A phenylalanine, its ring exposed on a helix among alanines and charged side chains, is the most distinctive residue of this binding site. The target is a Ca2+-binding EF-hand superfamily protein from Actinomycetes, and the design is a minibinder of 76 residues.

Target sequence: MTTALLKTKHDKLFDLLDYDGNGAIELADFEQLAADLVKAGTDNPHAQSAEAVFSAYRRAFERFAAHADTDRDGTIDRDEFHAAMATQADREARFDDIWGPTCDVEFDNVDVDGDGKLDRDEFATLMAGFGQTPVAASAGFDRLATDGAISREAYHQAWKTYVSSDDVTAGANAMMA

Starting binder sequence: SEEKEYLLNAFKRLRGMSPKEIEIIEENLDDIIEKAKTMSLEDFIKWAKEKLPELDEAEIYYMYYVSERYYELQSQ

Structure prediction before any mutation:
């Protein structure tokens, strides 16, 4: 059962993943997202290699599509995406399998001192890649940080909560304002 | 050709490329396609960094993987 809030959040995710805006998510969209991330991390010695980033994103598509691409045409339209996201039992277990590696390469891309924690500026840089303004990212940091930082585990959990929770008060809603 | 048209269009879909980068890809398209088809990823990166220094690593990896997928589909 998908609420209005979840549907809105899932629509935002679909629009993000549909890189060229053609109404269908395909492997090329994930490769384009990987390229964007590699470009953003060029000067960070702690960013993972381009090979690791592309591998994470290509794998994520393949595993998500195995679940979501019910007509097996190599694309995921908006209806297939919503259906895949609506399956409650699959959300948490499948999230780590599908998106864990992408969360890791994203996190490492901005963790400039390699300490496993993001400060406010690092988080804002990361969230700019998801189209978030500095003001929105700063507000999200205030809601997600513990002891002035966002840990890798907290970053993973924020995305997991974003895709699965209908709680209008959840701090994770700030992942995509 | 059908191959060239497909791959060029796919390469140009990547965001964040400057007009200069697009021009370089268009001017060197035959070489890019040939090298992506015949070289390993490691060799392609080395070649592209030397011959196409205006392109960044993300663009080089992207072009290789788009080409790899295209030729995998052709082999079906």
């Amino acid at each position: 059962m998908t609420t209005a809030l979840l549907k809105t959040k899932h629509d935002k995710l679909f629009d993000l993943l549909d890189y060229d805006g053609n109404g269908a998510i395909e492997l090329a969209d994930f490769e384009q997202l990987a390229a964007d991330l590699v470009k953003a991390g060029t000067d960070n010695p702690h960013a993972q290699s381009a090979e690791a980033v592309f591998s994470a994103y290509r794998r994520a598509f393949e595993r998500f599509a195995a679940h979501a691409d019910t007509d097996r045409d190599g694309t995921i339209d908006r209806d297939e995406f919503h259906a895949a996201m609506a399956t409650q039992a699959d959300r948490e277990a499948r999230f780590d399998d599908i998106w864990g590696p992408t969360c890791d390469v994203e996190f490492d891309n901005v963790d400039v001192d390699g300490d496993g924690k993001l400060d406010r500026d690092e988080f804002a840089t990361l969230m700019a890649g998801f189209g978030q303004t500095p003001v929105a990212a700063s507000a999200g940091f205030d809601r997600l940080a513990t002891d002035g930082a966002i840990s890798r585990e907290a970053y993973h959990q924020a995305w997991k909560t974003y895709v699965s929770s209908d709680d209008v008060t959840a701090g994770a809603n700030a992942m995509m304002a | 050709s059908e191959e060239k048209e497909y791959l060029l269009n796919a390469f140009k879909r990547l965001r964040g490329m400057s007009p200069k980068e697009i021009e370089i890809i268009e001017e060197n398209l035959d070489d890019i396609i040939e090298k992506a088809k015949t070289m390993s990823l490691e060799d392609f990166i080395k070649w592209a960094k030397e011959k196409l220094p205006e392109l960044d690593e993300a663009e080089i990896y992207y072009m290789y993987y788009v080409s790899e997928r295209y030729y995998e589909l052709q082999s079906q």

None of these binders has been made or tested, so every structure and outcome is a prediction.

The phenylalanine is the target's F54. In the starting model, the binder's fourth helix lies across it, while a binder loop reaches toward the target's Y19. Each round makes one edit to the best design so far, which at first is the starting design.

Q: The binder's A58, in the fourth helix, nestles against the target's A35, V38 and K39. What does A58D do?

A: It gives a far poorer predicted binder, with no reliable placement on the target. Aspartate probably brings too much bulk and charge into a snug, largely nonpolar spot, even with the target's K39 nearby. A58 stays.

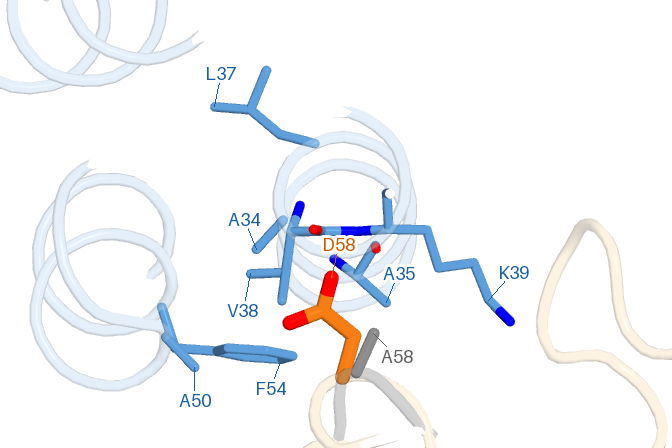
A58D laid onto the earlier pose, with the old side chain gray, the new one orange, and target residues including A35, V38 and K39 blue. Dashes in these pictures mark polar contacts in a single prediction; some don't hold up in repeat predictions, and the text doesn't count them.

Q: In the binder's loop, R15 rests on the target's Y19 and forms hydrogen bonds with it that involve each residue's backbone. How does R15F fare?

A: The edit is computed to be unfavorable and is dropped. F15 leaves Y19 and lies against the target's D36. Elsewhere, the binder's R13 gains a backbone hydrogen bond to the target's Q32, and the binder's Y62 meets the target's A35, but these apparently cannot replace the hold on Y19.

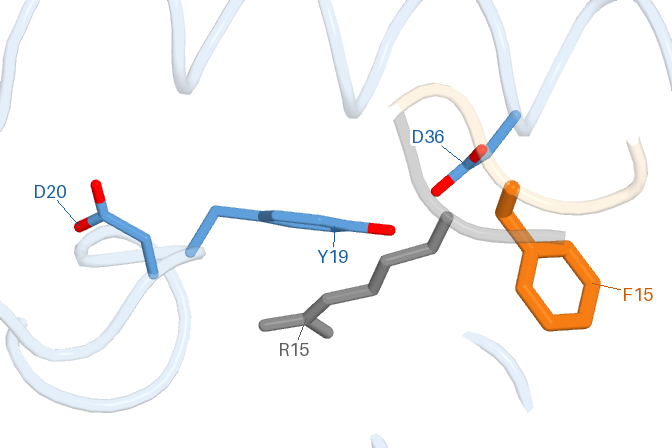
R15F with the target's Y19, D20 and D36.

Q: On the fourth helix, the binder's Y65 lies against the target's F54 and R58. What follows from Y65E?

A: This is predicted to be very harmful, and no trustworthy complex emerges. Glutamate might seem a natural partner for R58, but it probably cannot replace the broad ring that covers F54 and the arginine's long side chain.

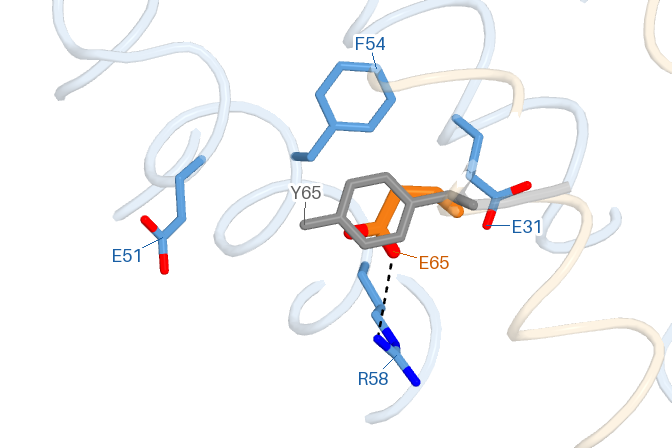
Y65E with the target's E31, E51, F54 and R58.

Q: Near the start of that helix, the binder's E57 touches the target's A50. Does E57Q change anything?

A: The edit is predicted to be harmless, with no clear gain, so E57 stays. Q57 still touches A50, and the binder's R13 adds a backbone hydrogen bond to the target's Q32. The charge seems to matter little beside an alanine.

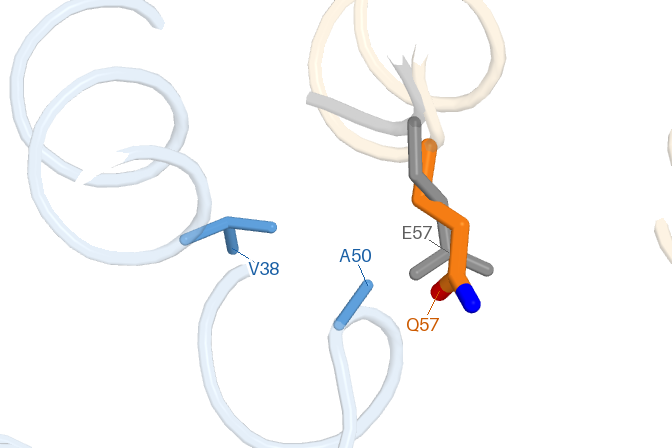
E57Q with the target's V38 and A50.

Q: The binder's Y61, a helical turn further along, spreads over the target's A50, E51 and F54. What happens with Y61N?

A: The result is a poorer predicted binder. N61 still reaches A50 and F54 but loses E51, suggesting that the small polar amide covers this patch less fully than a ring. The binder's R15 also trades its hydrogen bond to the target's Y19 backbone for a salt bridge with the target's D36.

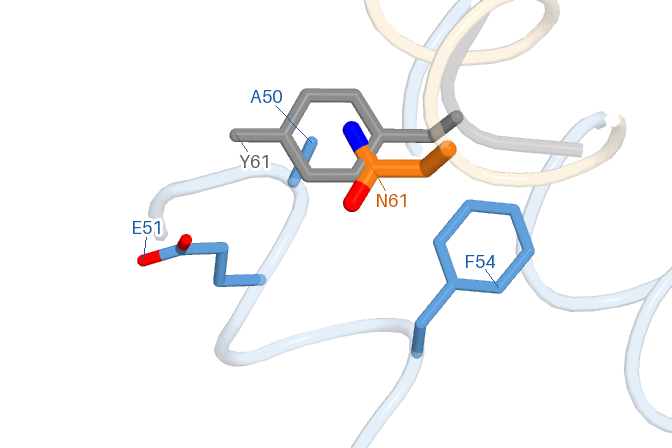
Y61N with the target's A50, E51 and F54.

Q: The binder's loop residue L14 leans on the target's Q32 and A35. How does a round with L14V turn out?

A: It is computed to be strongly unfavorable. V14 only grazes the target's Q32 and K39. The binder's R15 loses both hydrogen bonds with the target's Y19 and pairs with D36, while the binder's D56 stops packing against K39. A shorter side chain that branches next to the backbone may shift the whole loop.

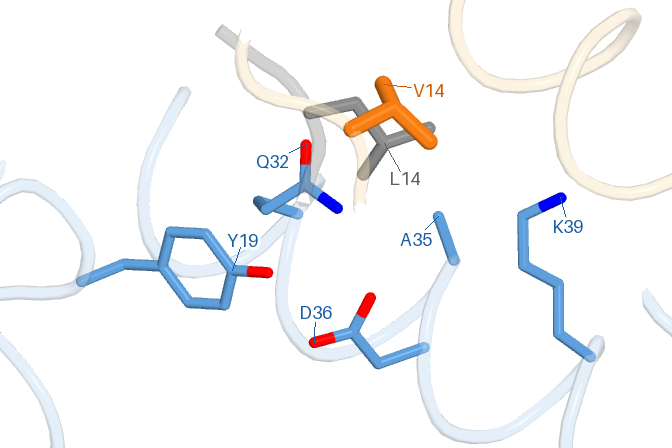
L14V with the target's Y19, Q32, A35, D36 and K39.

Q: The binder's E68, on the fourth helix, forms a salt bridge with the target's R58. What is the effect of E68Y?

A: The edit is computed to be about neutral and is not kept. Y68 makes no lasting contact with the target. The lost salt bridge probably contributes little, as is common for charge pairs exposed to water.

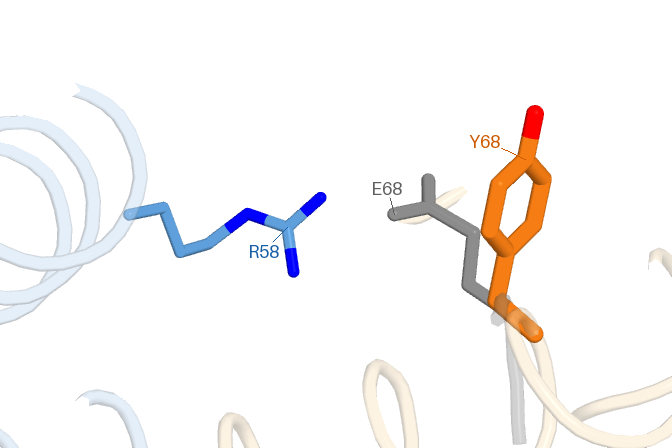
E68Y with the target's R58.

Q: In the middle of the interface, the binder's Y62 contacts the target's E31, Q32 and F54, with a hydrogen bond to Q32. What comes of Y62L?

A: It gives a better predicted binder, which becomes the best design so far. L62 fits against the target's E31, A35 and F54 without that hydrogen bond, so a compact hydrophobic side chain may suit this space better than a long ring.

Other contacts shift too. The binder's Y65 now meets the target's E31, and its R15 gains a hydrogen bond to the target's Y19. The binder's R13 loses its salt bridge with the target's D20, and its L14 lifts away from the target's Q32 and A35.

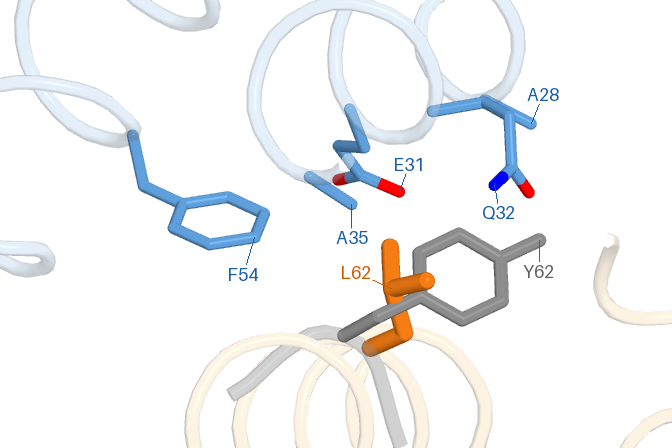
Y62L with the target's A28, E31, Q32, A35 and F54.

Q: With L62 in place, the binder's Y61 covers the target's A50, E51 and F54 and hydrogen-bonds to the backbone of E51. What about Y61D?

A: The edit is predicted to be severely harmful, leaving the binder's position uncertain. Like asparagine, aspartate removes the ring. It also puts a negative charge near the target's E51, which probably adds repulsion to the lost packing.

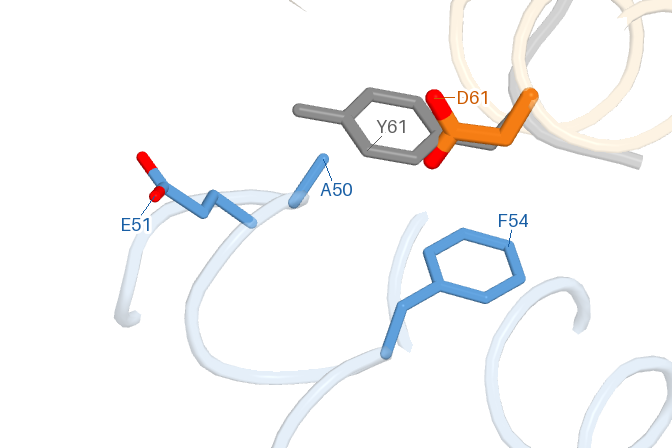
Y61D laid onto the earlier pose, with the target's A50, E51 and F54.

Q: The binder's R69, on the fourth helix, forms a salt bridge with the target's E31 while sitting near the target's positively charged R58. How does R69K compare?

A: It is a poorer predicted binder. K69 merely brushes the target's E26, and the bridge to E31 is gone. Lysine keeps the charge but seems to lack the reach and the broad hydrogen-bonding tip of arginine.

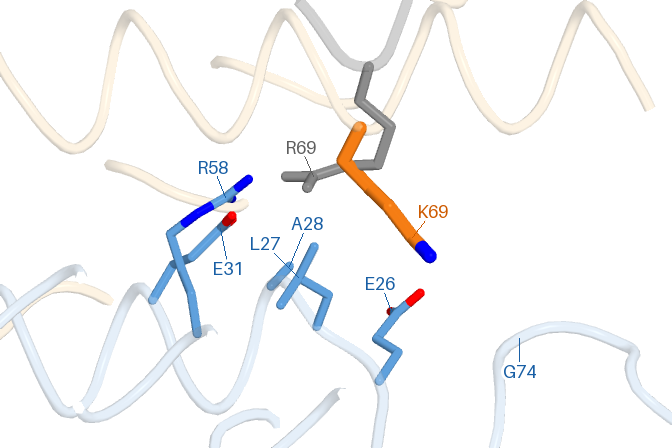
R69K with target residues including E26, E31 and R58.

Q: The binder therefore still has R69, paired with the target's E31 and close to its R58. What does R69M bring?

A: This edit is computed to be highly unfavorable, and no dependable binding arrangement is found. Methionine removes any repulsion from R58 but cannot form a salt bridge. Together with the lysine round, this suggests that pairing with E31 outweighs the cost of the nearby like charge.

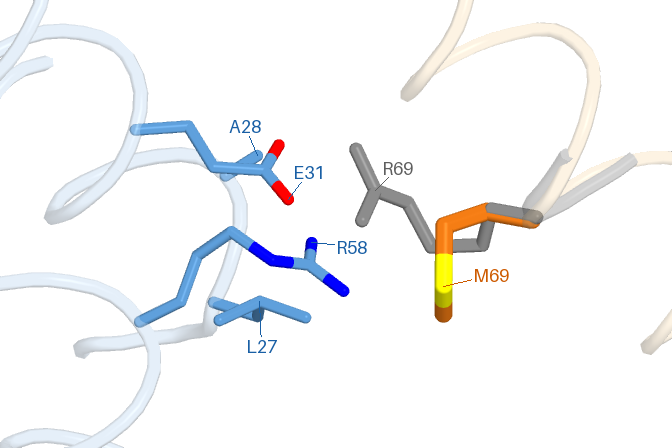
R69M laid onto the earlier pose, with the target's L27, A28, E31 and R58.

Q: The binder's L62 sits against the target's E31, A35 and F54. Where does L62A lead?

A: It leads to a much poorer predicted binder that cannot be placed with confidence. Alanine is probably too short to fill the space between A35 and F54, leaving a gap in the middle of the interface.

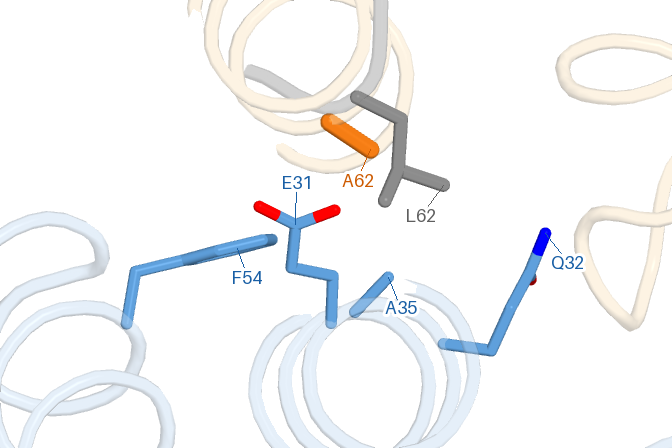
L62A with the target's E31, Q32, A35 and F54.

Q: Starting again from the binder's L62, in contact with the target's E31, A35 and F54, what does L62R do?

A: It is predicted to be very harmful, and the modelled complex is too uncertain to read. Arginine could in principle pair with E31, but burying its charge beside A35 and F54 likely costs more. Of the four side chains seen here, the medium-sized hydrophobic one fares best.

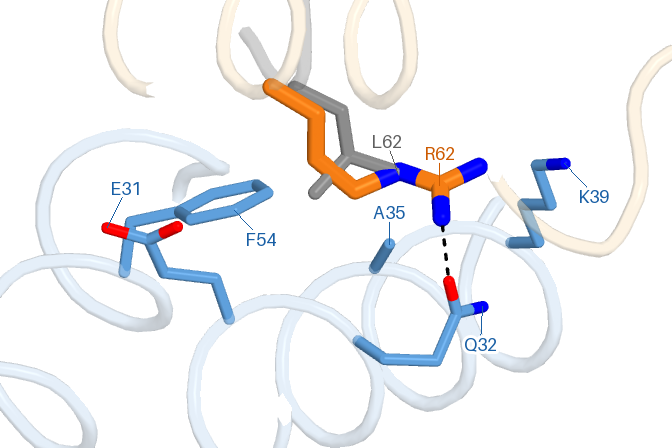
L62R with the target's E31, Q32, A35, K39 and F54.

Q: Back in the loop, the binder's R15 lies on the target's Y19 and hydrogen-bonds to it. How does R15K fare?

A: The edit is predicted to be helpful and joins Y62L in the best design so far. K15 lacks the hydrogen bond but lies against both Y19 and Q32 of the target, and the binder's A58 now reaches the target's F54. Lysine's slim, flexible chain may let the binder settle closer while keeping the Y19 contact that phenylalanine loses.

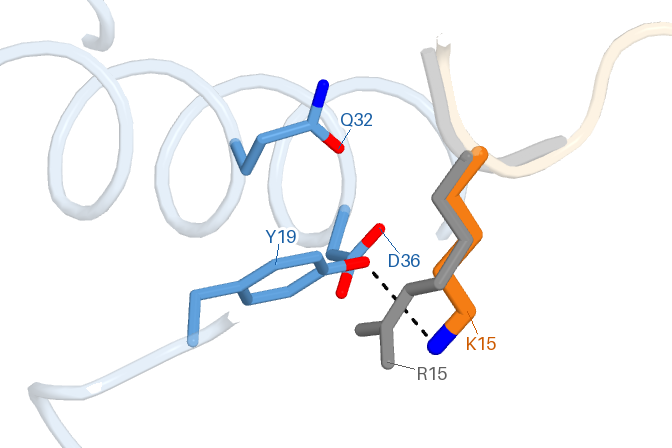
R15K with the target's Y19, Q32 and D36.

Q: The binder's I24, in its second helix, has no consistent contact with the target. What is the effect of I24V?

A: It is computed to be unfavorable, so I24 stays. V24 makes no regular contact either, and the interface does not explain the result. The lost methyl group might loosen the binder's own packing.

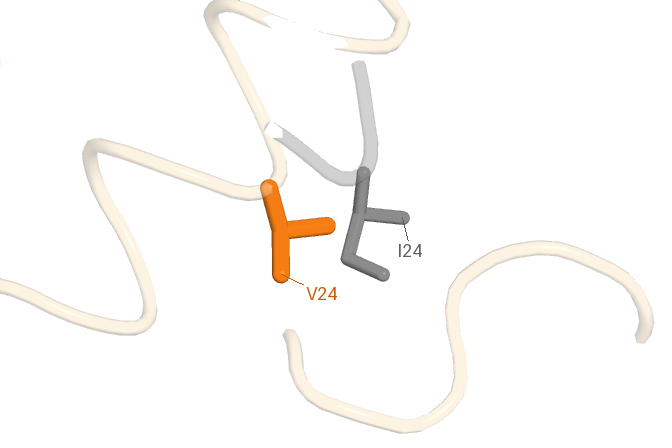
I24V, with no target residue near enough to be drawn.

Q: The binder's K15 rests against the target's Y19 and Q32. What happens with K15P?

A: The variant is a far poorer predicted binder, with no convincing fit to the target. Proline has no long chain to lay against Y19, lacks a backbone NH and restricts the backbone's shape, any of which could upset this loop.

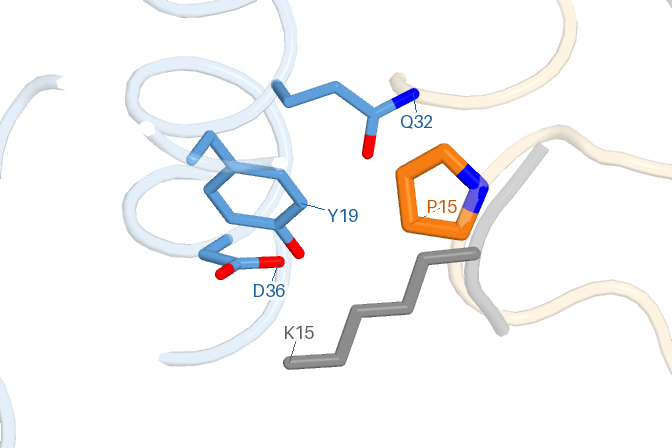
K15P laid onto the earlier pose, with the target's Y19, Q32 and D36.

Q: The binder's Y65 now touches the target's E31, F54 and R58. How does Y65W turn out?

A: It is predicted to be strongly harmful, although W65 touches the same three residues. Elsewhere, the binder's K15 and A58 lose the target's Y19 and F54, respectively, and its Y61 loses the hydrogen bond to the target's E51 backbone. New backbone hydrogen bonds link the binder's A10 to the target's Q32 and the binder's R13 to the target's Y19, with R13 also touching the target's D20. The larger ring may push the binder into a less favorable position.

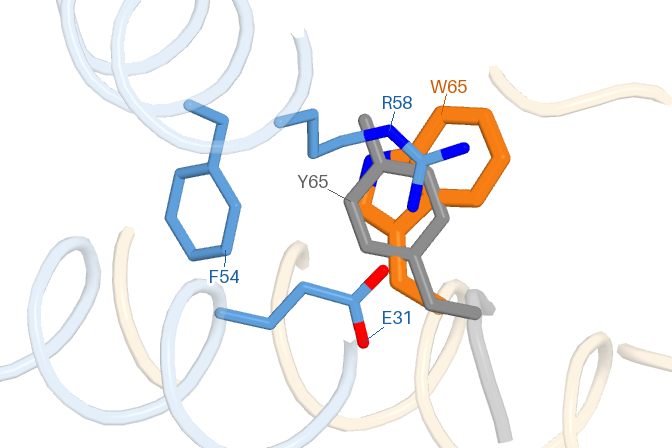
Y65W with the target's E31, F54 and R58.

The best design overall carries Y62L+R15K. It is a far better predicted binder than the starting design, and its interface is modelled with confidence.

Final binder sequence: SEEKEYLLNAFKRLKGMSPKEIEIIEENLDDIIEKAKTMSLEDFIKWAKEKLPELDEAEIYLMYYVSERYYELQSQ

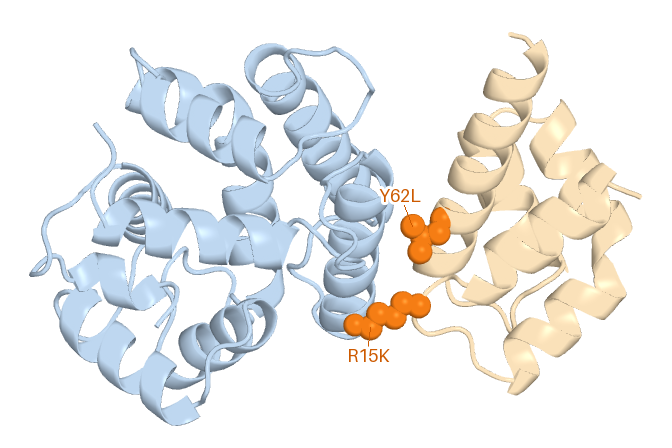
The final complex, with the target pale blue, the binder pale orange, and the side chains changed by Y62L+R15K as orange spheres.

For this target, the predictions favor a helix that fits closely over the target's F54 and A35. On the binder, that means a small alanine at 58, a medium-sized hydrophobic leucine at 62, and tyrosines at 61 and 65. They also favor arginine at binder position 69 to pair with the target's E31, and lysine at loop position 15 to lie against the target's Y19 and Q32. The binder's D56 and E59 contact the target's K39, but no round tests them, while binder positions 57 and 68 each tolerate the one edit tried.

The predictions argue against negative charge at binder positions 58, 61 and 65, a small polar residue at 61, alanine or arginine at 62, tryptophan at 65, lysine or methionine at 69, and phenylalanine or proline at 15. They also favor keeping the binder's L14 and I24 over valine, even though neither is part of the final interface.